# Designing a nanobody against ribosomal protein eL33

The target is large ribosomal subunit protein eL33 from Ignisphaera aggregans.

Target sequence: MSYVSSSTRGIIIGYRKSRARQYCNQVLVKLFTDPKNVARFIGANVVVKDFYNNIYRGRVVRVHSYRNCVVIARFKPNIPGQAIGLYVDLFKT

Starting nanobody, numbered sequentially along the chain: QVQLVESGGGLVQAGGSLRLSCAASGSTLSKKFTGWYRQAPGKQRELVAAINIYGSTEYADSVKGRFTLSRDNAKNTVYLQMNSLKPEDTAVYYCNVFGRDNYWGQGTQVTVSS

Structure prediction before any mutation:
């Protein structure tokens, strides 16, 4: 019997915004997965490494768009603007 | 209005090469995520190659070492050079650009015969 864990790559495409405000600790992440698998990543860990080898850790809080495979991830501390456009790893343990 | 025009697909024998092009208008590719996806009949669409706004490329494991993605910012065009083609590379290849909205090209057919 093989063990299978959920993991995928993704990319940070921007900060989350609403009509009333921008959420500085939340970002939109495009997942490189099939739309039917997107919900599996709710609660997943998100890890990104910047050009200076700083590591930022976050979690997927909900799906933004099933069709476009976009999720919302919350980072603590806030992710800097230079992390927009970087590839990320998403996984559940 | 963003338009993506794909070209370069066709029929090729195994071991051959093709170069796909995706020319964009209405969107600046160097400021957005750009990628190539493929979908064979009855299969899930999968990412093949991507380039981020910093010029860093990523490849699916199945194509590493055989496919090369490049971007010509002056022509606002991305290319996918596909070498050592295999029958399992047969699919419709789609160009994808992210911005405020998500854009796809019409697709170009690549068929690799044995």
């Amino acid at each position: 019997m093989s063990y299978v864990s959920s993991s995928t790559r993704g990319i940070i495409i921007g900060y989350r915004k609403s009509r009333a405000r921008q959420y500085c600790n939340q970002v939109l992440v495009k997942l490189f997965t099939d739309p039917k698998n997107v919900a599996r990543f709710i609660g997943a860990n998100v890890v990104v490494k910047d050009f200076y080898n700083n590591i930022y850790r976050g979690r997927v809080v909900r799906v933004h768009s099933y069709r476009n495979c976009v999720v919302i991830a919350r980072f603590k501390p806030n992710i800097p603007g230079q992390a927009i456009g970087l590839y990320v790893d998403l996984f559940k343990t | 209005q963003v338009q993506l025009v794909e070209s370069g697909g066709g029929l090729v024998q195994a071991g051959g090469s093709l170069r796909l092009s995706c020319a964009a208008s209405g969107s600046t590719l160097s400021k957005k995520f750009t990628g190539w996806y493929r979908q064979a009949p009855g299969k899930q669409r999968e990412l093949v190659a991507a380039i981020n706004i910093y010029g860093s490329t990523e490849y699916a494991d199945s194509v590493k070492g055989r496919f090369t993605l490049s971007r010509d910012n002056a022509k606002n065009t991305v290319y996918l050079q596909m070498n050592s083609l295999k029958p399992e590379d047969t699919a419709v290849y789609y160009c994808n650009v992210f911005g405020r909205d998500n854009y796809w090209g019409q697709g170009t057919q690549v068929t690799v015969s044995s």

All structures and outcomes here are model predictions, and none has been tested by experiment.

## The CDR2 and CDR3 contacts

Would E58->R + N102->Y make the binder better? In CDR2, E58 forms a salt bridge with the target's R9 and rests against its Y87, while N102 in CDR3 hydrogen-bonds to the target's N68.

Probably not; it looks far worse than the parent, here the starting design. The model finds no reliable placement for the variant. An arginine facing the target's R9 could turn attraction into repulsion, although this round cannot separate the two mutations.

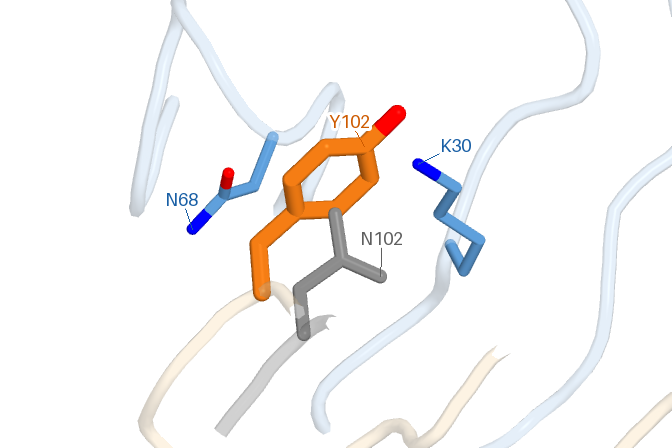
N102->Y near the target's K30 and N68, with the old side chain gray, the new one orange and target residues blue. In every panel, a dashed line is a polar contact in that particular model; the text follows the consensus of the predictions, so the two can differ.

Is I53->V + S56->N predicted to leave the target bound more firmly than the parent does? Both sit in CDR2, where I53 grazes the target's I84 and S56 makes a backbone hydrogen bond with its Y87.

No, far less firmly, by prediction, and the binding position becomes uncertain. These modest substitutions may disturb the shape of the loop, but there are no dependable contacts to show what happens.

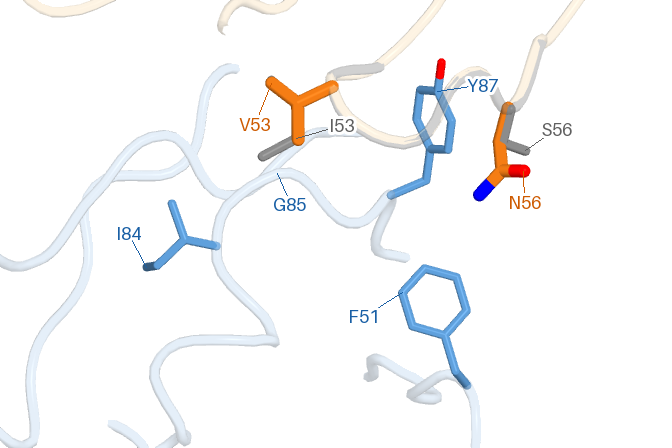
S56->N + I53->V laid onto the parent's pose, with the target's F51, I84, G85 and Y87.

Could you tell me whether T57->Y + F98->H improves predicted affinity? T57 in CDR2 only brushes the target's Y87, and F98 in CDR3 lies against the target's K30.

No, predicted affinity drops sharply, and no convincing complex emerges. A more polar ring may suit the lysine's hydrocarbon stem poorly, or tyrosine may crowd CDR2. The parent stays.

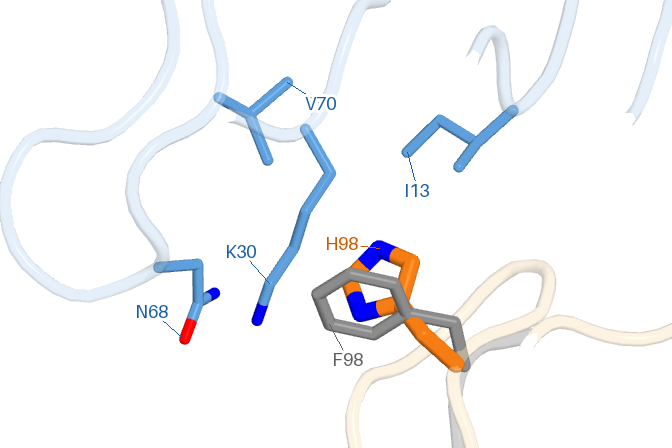
F98->H laid onto the parent's pose, with the target's I13, K30, N68 and V70.

E58->L: keep or toss, binding-wise? This CDR2 glutamate pairs with the target's R9 and touches its Y87.

Keep; predicted binding improves, and this variant becomes the parent. L58 nestles against the target's R9, F32 and Y87. Two aromatic rings and an arginine's stem offer a largely nonpolar surface, and covering it apparently repays the loss of the salt bridge.

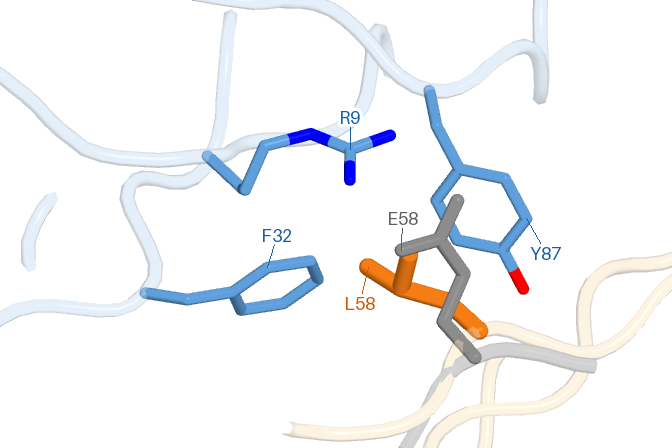
E58->L among the target's R9, F32 and Y87.

Would F98->I make the binder better? In the new parent, this CDR3 ring reaches the target's I11, K30 and F32.

Probably not; it looks much worse. I98 retains only the contact with K30. The binder's F33 also shifts, leaving the target's I13 and G85 for its F32 and Y87. With these neighbors, the smaller side chain seems to cover too little surface and to unsettle the adjacent packing.

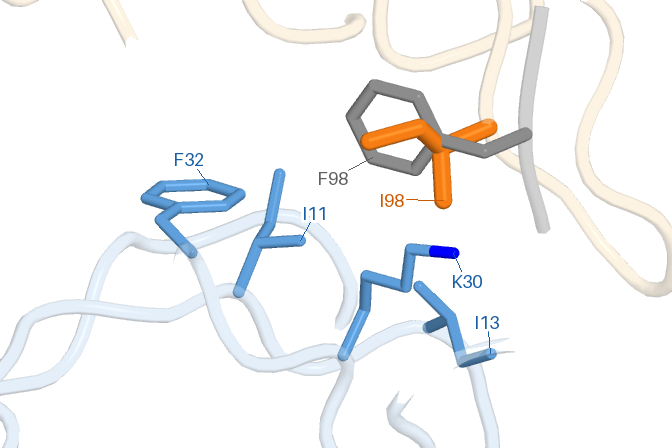
F98->I beside the target's I11, I13, K30 and F32.

## CDR1 and the neighboring loops

I'm curious whether T28->D is expected to leave the target more firmly bound. T28 sits in CDR1 and has no lasting contact with the target.

No, just as firmly, according to the model. D28 makes no regular contact either, so its charge presumably lies too far away to matter. The parent keeps its threonine.

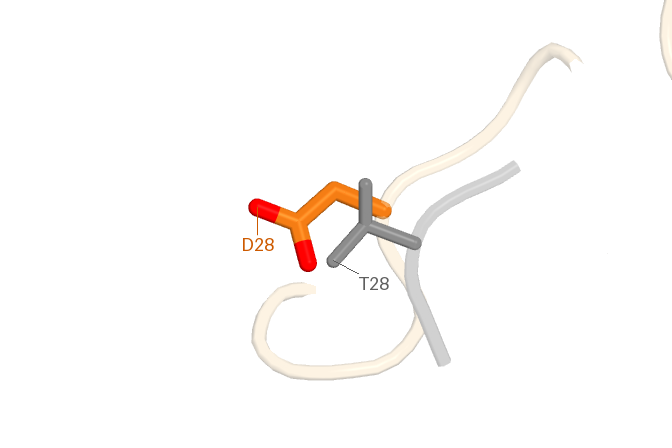
T28->D, with no target residue close enough to draw.

Does F33->L + S56->Y improve the computed affinity for the target? F33 in CDR1 covers the target's I11, I13 and G85, and S56 in CDR2 has its backbone hydrogen bond with the target's Y87.

No, predicted affinity is about steady, and neither mutation is carried forward. L33 meets the target's I11, K30 and F32, while Y56 preserves the backbone bond and reaches the target's F51. The binder's F98 trades the target's F32 for I13 and N68. The gains and losses may simply cancel.

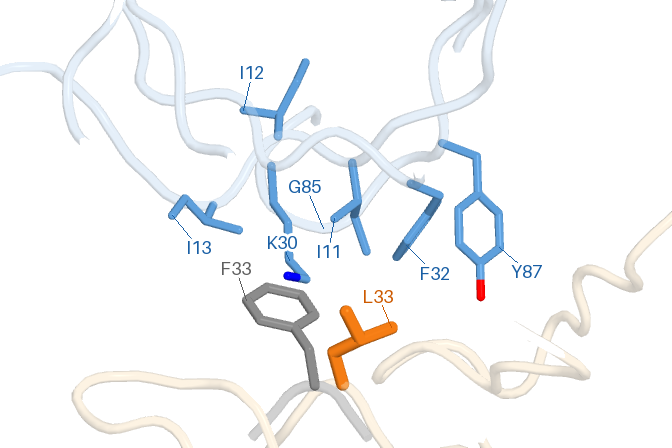
F33->L with the target's I11, I12, I13, K30, F32, G85 and Y87.

N102->Y, this time alone: keep or toss? The CDR3 asparagine both touches and hydrogen-bonds to the target's N68.

Either. Modelled binding is essentially unaffected, so the parent stands. Y102 still leans on N68 without the hydrogen bond, which suggests that the bond is dispensable. This also casts suspicion on E58->R in the first round, though the parent was different then.

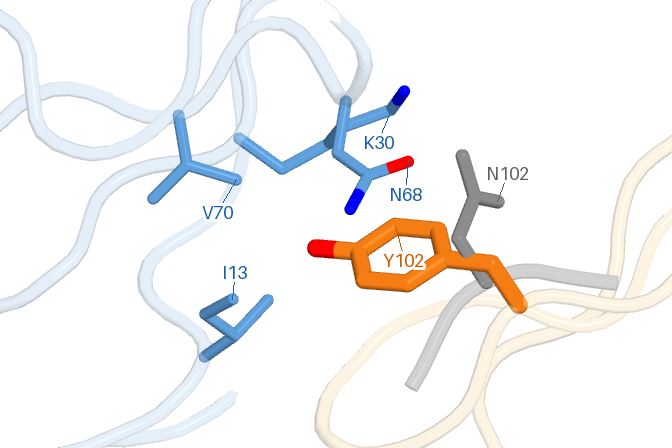
N102->Y with the target's I13, K30, N68 and V70.

Would N52->R make the binder better? N52 in CDR2 hydrogen-bonds to the backbone of the target's G85, and meets its Y87 through both packing and a backbone hydrogen bond.

Probably not; it looks far worse, and the model cannot settle on a binding position. A short amide is well suited to bonding with a nearby backbone. The long, charged arginine probably cannot reproduce that geometry in the same space.

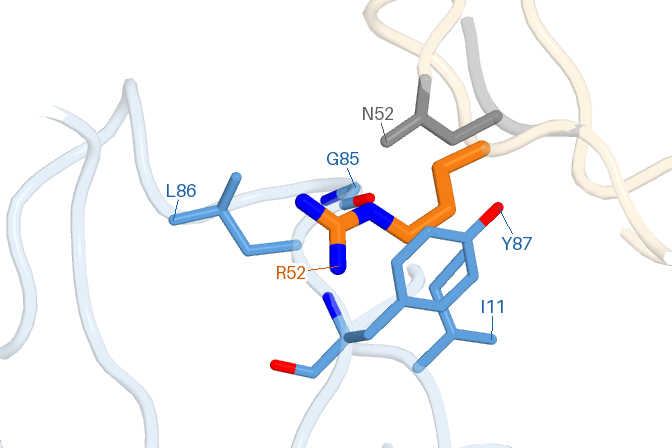
N52->R laid onto the parent's pose, with the target's I11, G85, L86 and Y87.

Is the target predicted to be held more firmly after F33->W? The parent's CDR1 phenylalanine lies across the target's I11, I13 and G85.

No, less firmly, in the prediction. W33 contacts the target's I11, K30 and F32, and the binder's F98 moves off F32 toward the target's I13, N68 and V70. Leucine came with a similar rearrangement at no net cost, albeit alongside S56->Y, so tryptophan's bulk may be the trouble.

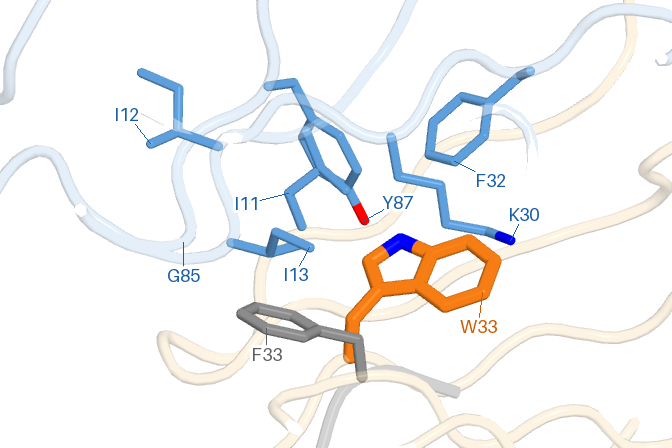
F33->W with the target's I11, I12, I13, K30, F32, G85 and Y87.

## CDR2 beside the target's I84 and Y87

Could you tell me whether I53->S + T57->I improves modelled affinity? These CDR2 residues make only glancing contact, I53 with the target's I84 and T57 with its Y87.

No, computed affinity drops. Neither new residue stays in touch with the target. The binder's F33 swaps the target's I13 and G85 for F32 and Y87, while its F98 swaps F32 for I13. The effect may be indirect, through the way the loops sit, and cannot be assigned to either mutation.

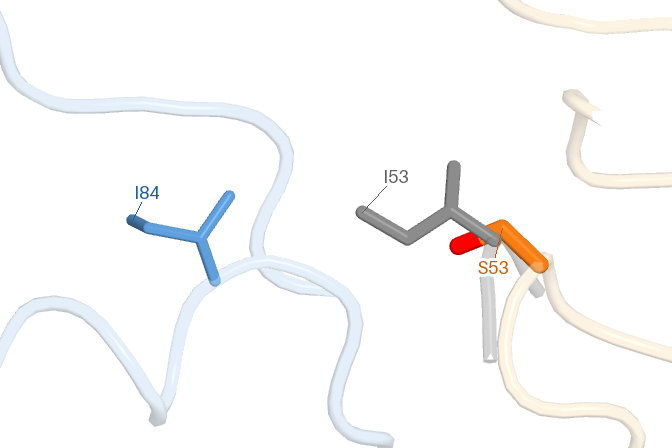
I53->S near the target's I84.

L58->F: keep or toss, binding-wise? The CDR2 leucine sits against the target's R9, F32 and Y87.

Toss; predicted binding worsens. F58 touches the same three residues, so the contacts alone do not explain the decline. A flat, rigid ring may fit this patch less snugly than a branched leucine.

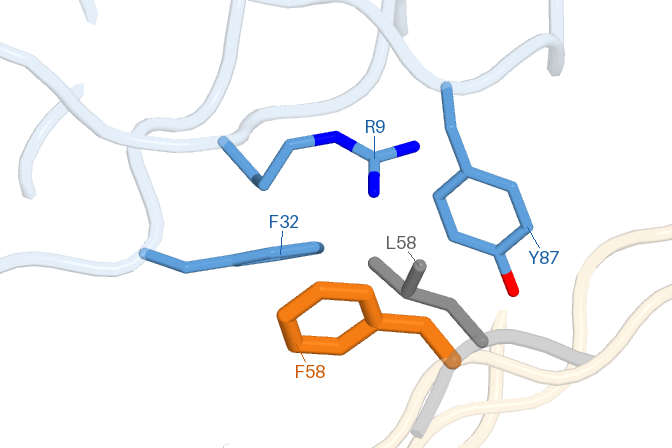
L58->F among the target's R9, F32 and Y87.

## Around the target's I11 and K30, and the rim

Would F33->N + N102->D make the binder better? F33 in CDR1 spans the target's I11, I13 and G85, and N102 in CDR3 hydrogen-bonds to its N68.

Probably, yes, and both mutations pass into the new parent. N33 touches only the target's I11, while D102 forms a salt bridge with its K30. In CDR2, I53 gains contact with the target's G85 and Y54 with its I84. The charge pair may help, and a smaller residue 33 may let CDR2 settle closer, but their shares cannot be separated.

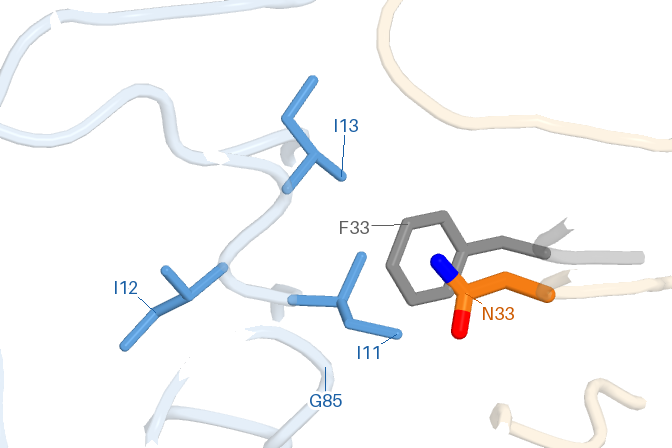
F33->N beside the target's I11, I12, I13 and G85.

Is T28->D predicted to leave the target bound more firmly than this new parent does? The CDR1 threonine still has no consistent partner on the target.

No, predicted binding is about as firm as before. Aspartate again finds nothing to hold, as expected for a position outside the interface, and is not adopted.

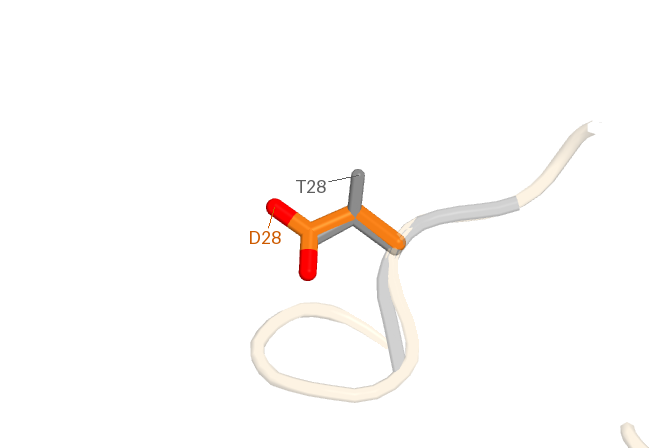
T28->D, with no target residue within drawing distance.

Does Y54->S + F98->Y improve computed affinity? Y54 in CDR2 fits against the target's F51, I84, G85 and L86 and hydrogen-bonds to the backbone of its Q82 and I84. F98 in CDR3 contacts the target's I11, K30 and F32.

No, predicted affinity falls steeply. Y98 keeps the same partners, but S54 loses them all. The binder's N33, N52 and I53 also give up packing contacts, and new hydrogen bonds from its Q44 and R100 to the target's N37 and N68, respectively, do not compensate. Losing the tyrosine at 54 is the likelier cause, though it is not tested alone.

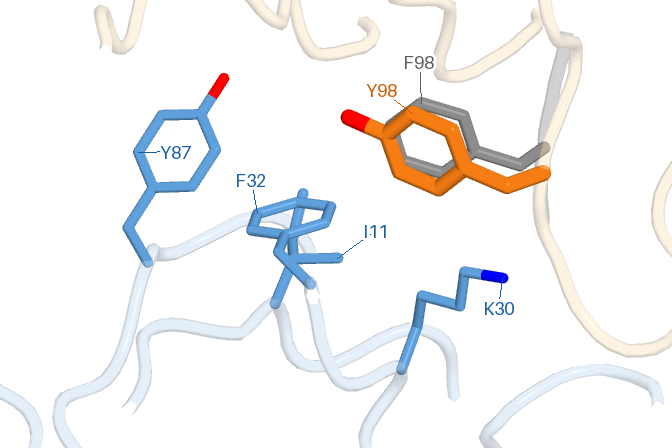
F98->Y with the target's I11, K30, F32 and Y87.

T57->L: keep or toss? This CDR2 threonine just skims the target's Y87.

Either. Predicted binding hardly changes, and the parent stays. L57 touches Y87 just as lightly, so the added hydrophobic surface probably goes unused.

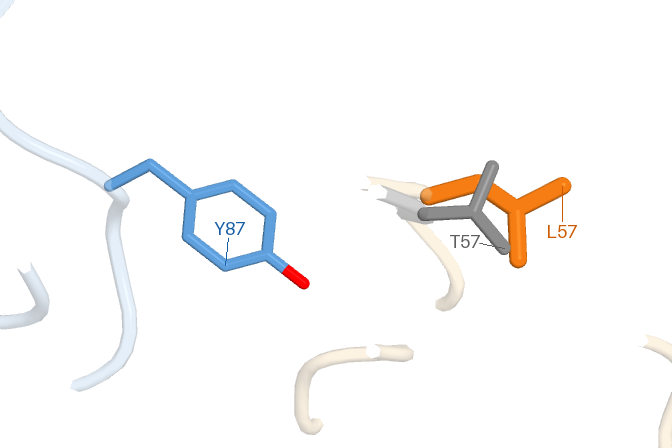
T57->L near the target's Y87.

Would N33->I make the binder better? The CDR1 asparagine has a single target partner, I11.

Probably not; it looks far worse. I33 reaches the target's I11 and I13, and the binder's R100 gains a backbone hydrogen bond with the target's N68. However, I53 loses the target's G85 and Y54 its packing against I84, the very contacts that arrived with F33->N + N102->D. Isoleucine's branched shape may hold CDR2 away, outweighing any hydrophobic gain.

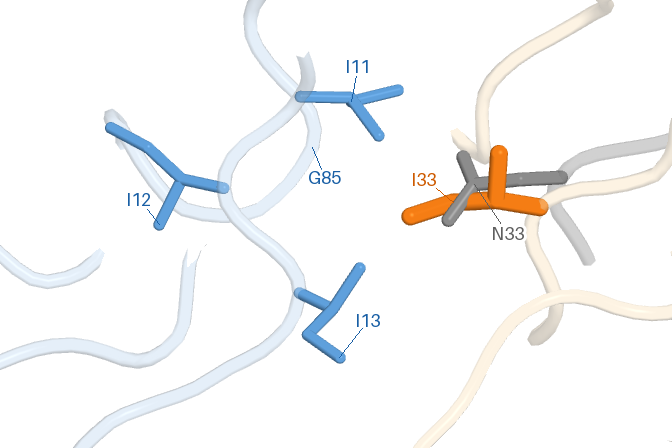
N33->I beside the target's I11, I12, I13 and G85.

I'm curious whether F98->I is expected to leave the target more firmly bound now that the parent carries N33 and D102. The CDR3 phenylalanine rests on the target's I11, K30 and F32.

Yes, more firmly, by prediction, and the mutation is kept. I98 holds the target's K30 and F32. The binder's G99 and R100 gain backbone hydrogen bonds with the target's K30 and N68, respectively, and R100 also meets its L28. Lost are I53's contact with the target's G85 and R100's bond to the backbone of its Y15. The same mutation was very costly beside F33 and N102, so the smaller side chain seems to let CDR3 draw closer only with suitable neighbors.

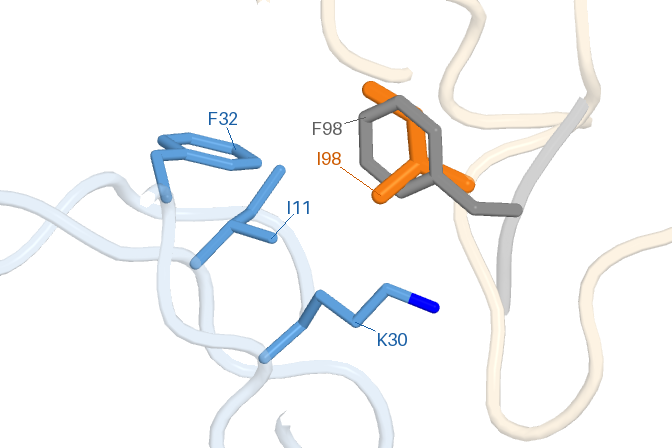
F98->I with the target's I11, K30 and F32.

## What the target wants

The best design overall carries F33->N + E58->L + F98->I + N102->D. It is predicted to bind far better than the start, with a confidently modelled interface.

Final sequence: QVQLVESGGGLVQAGGSLRLSCAASGSTLSKKNTGWYRQAPGKQRELVAAINIYGSTLYADSVKGRFTLSRDNAKNTVYLQMNSLKPEDTAVYYCNVIGRDDYWGQGTQVTVSS

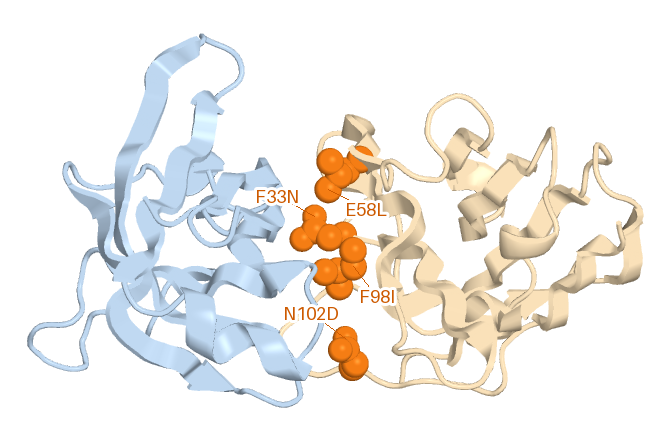
The whole final complex, with the target pale blue, the binder pale orange and side chains that differ from the start as orange spheres.

The predictions favor a CDR2 fitted closely to the target's stretch from Q82 to Y87. That means a short hydrogen-bonding amide at binder position 52, a tyrosine at 54 for both packing and bonds to the target's backbone, and backbone bonds from A50 and S56 to the target's Y87. Position 58 does best with a medium-sized aliphatic side chain, leucine, against the target's R9, F32 and Y87. Framework residues L47 and Q44, never varied, add contacts with the target's F32 and D34.

Around the target's I11 and K30, the predictions favor a combination: a small polar asparagine at binder position 33, an acidic residue at 102 to pair with K30, and isoleucine at 98 once those two are present. Residues 99 to 101 of the binder then hydrogen-bond to the target's K30 and N68.

The modelled results argue against arginine at binder position 52 and probably 58, phenylalanine at 58, and tryptophan or isoleucine at 33. They also advise caution about shrinking I53 or Y54, though those changes come only in pairs. Position 28 appears to offer little, as does leucine at 57.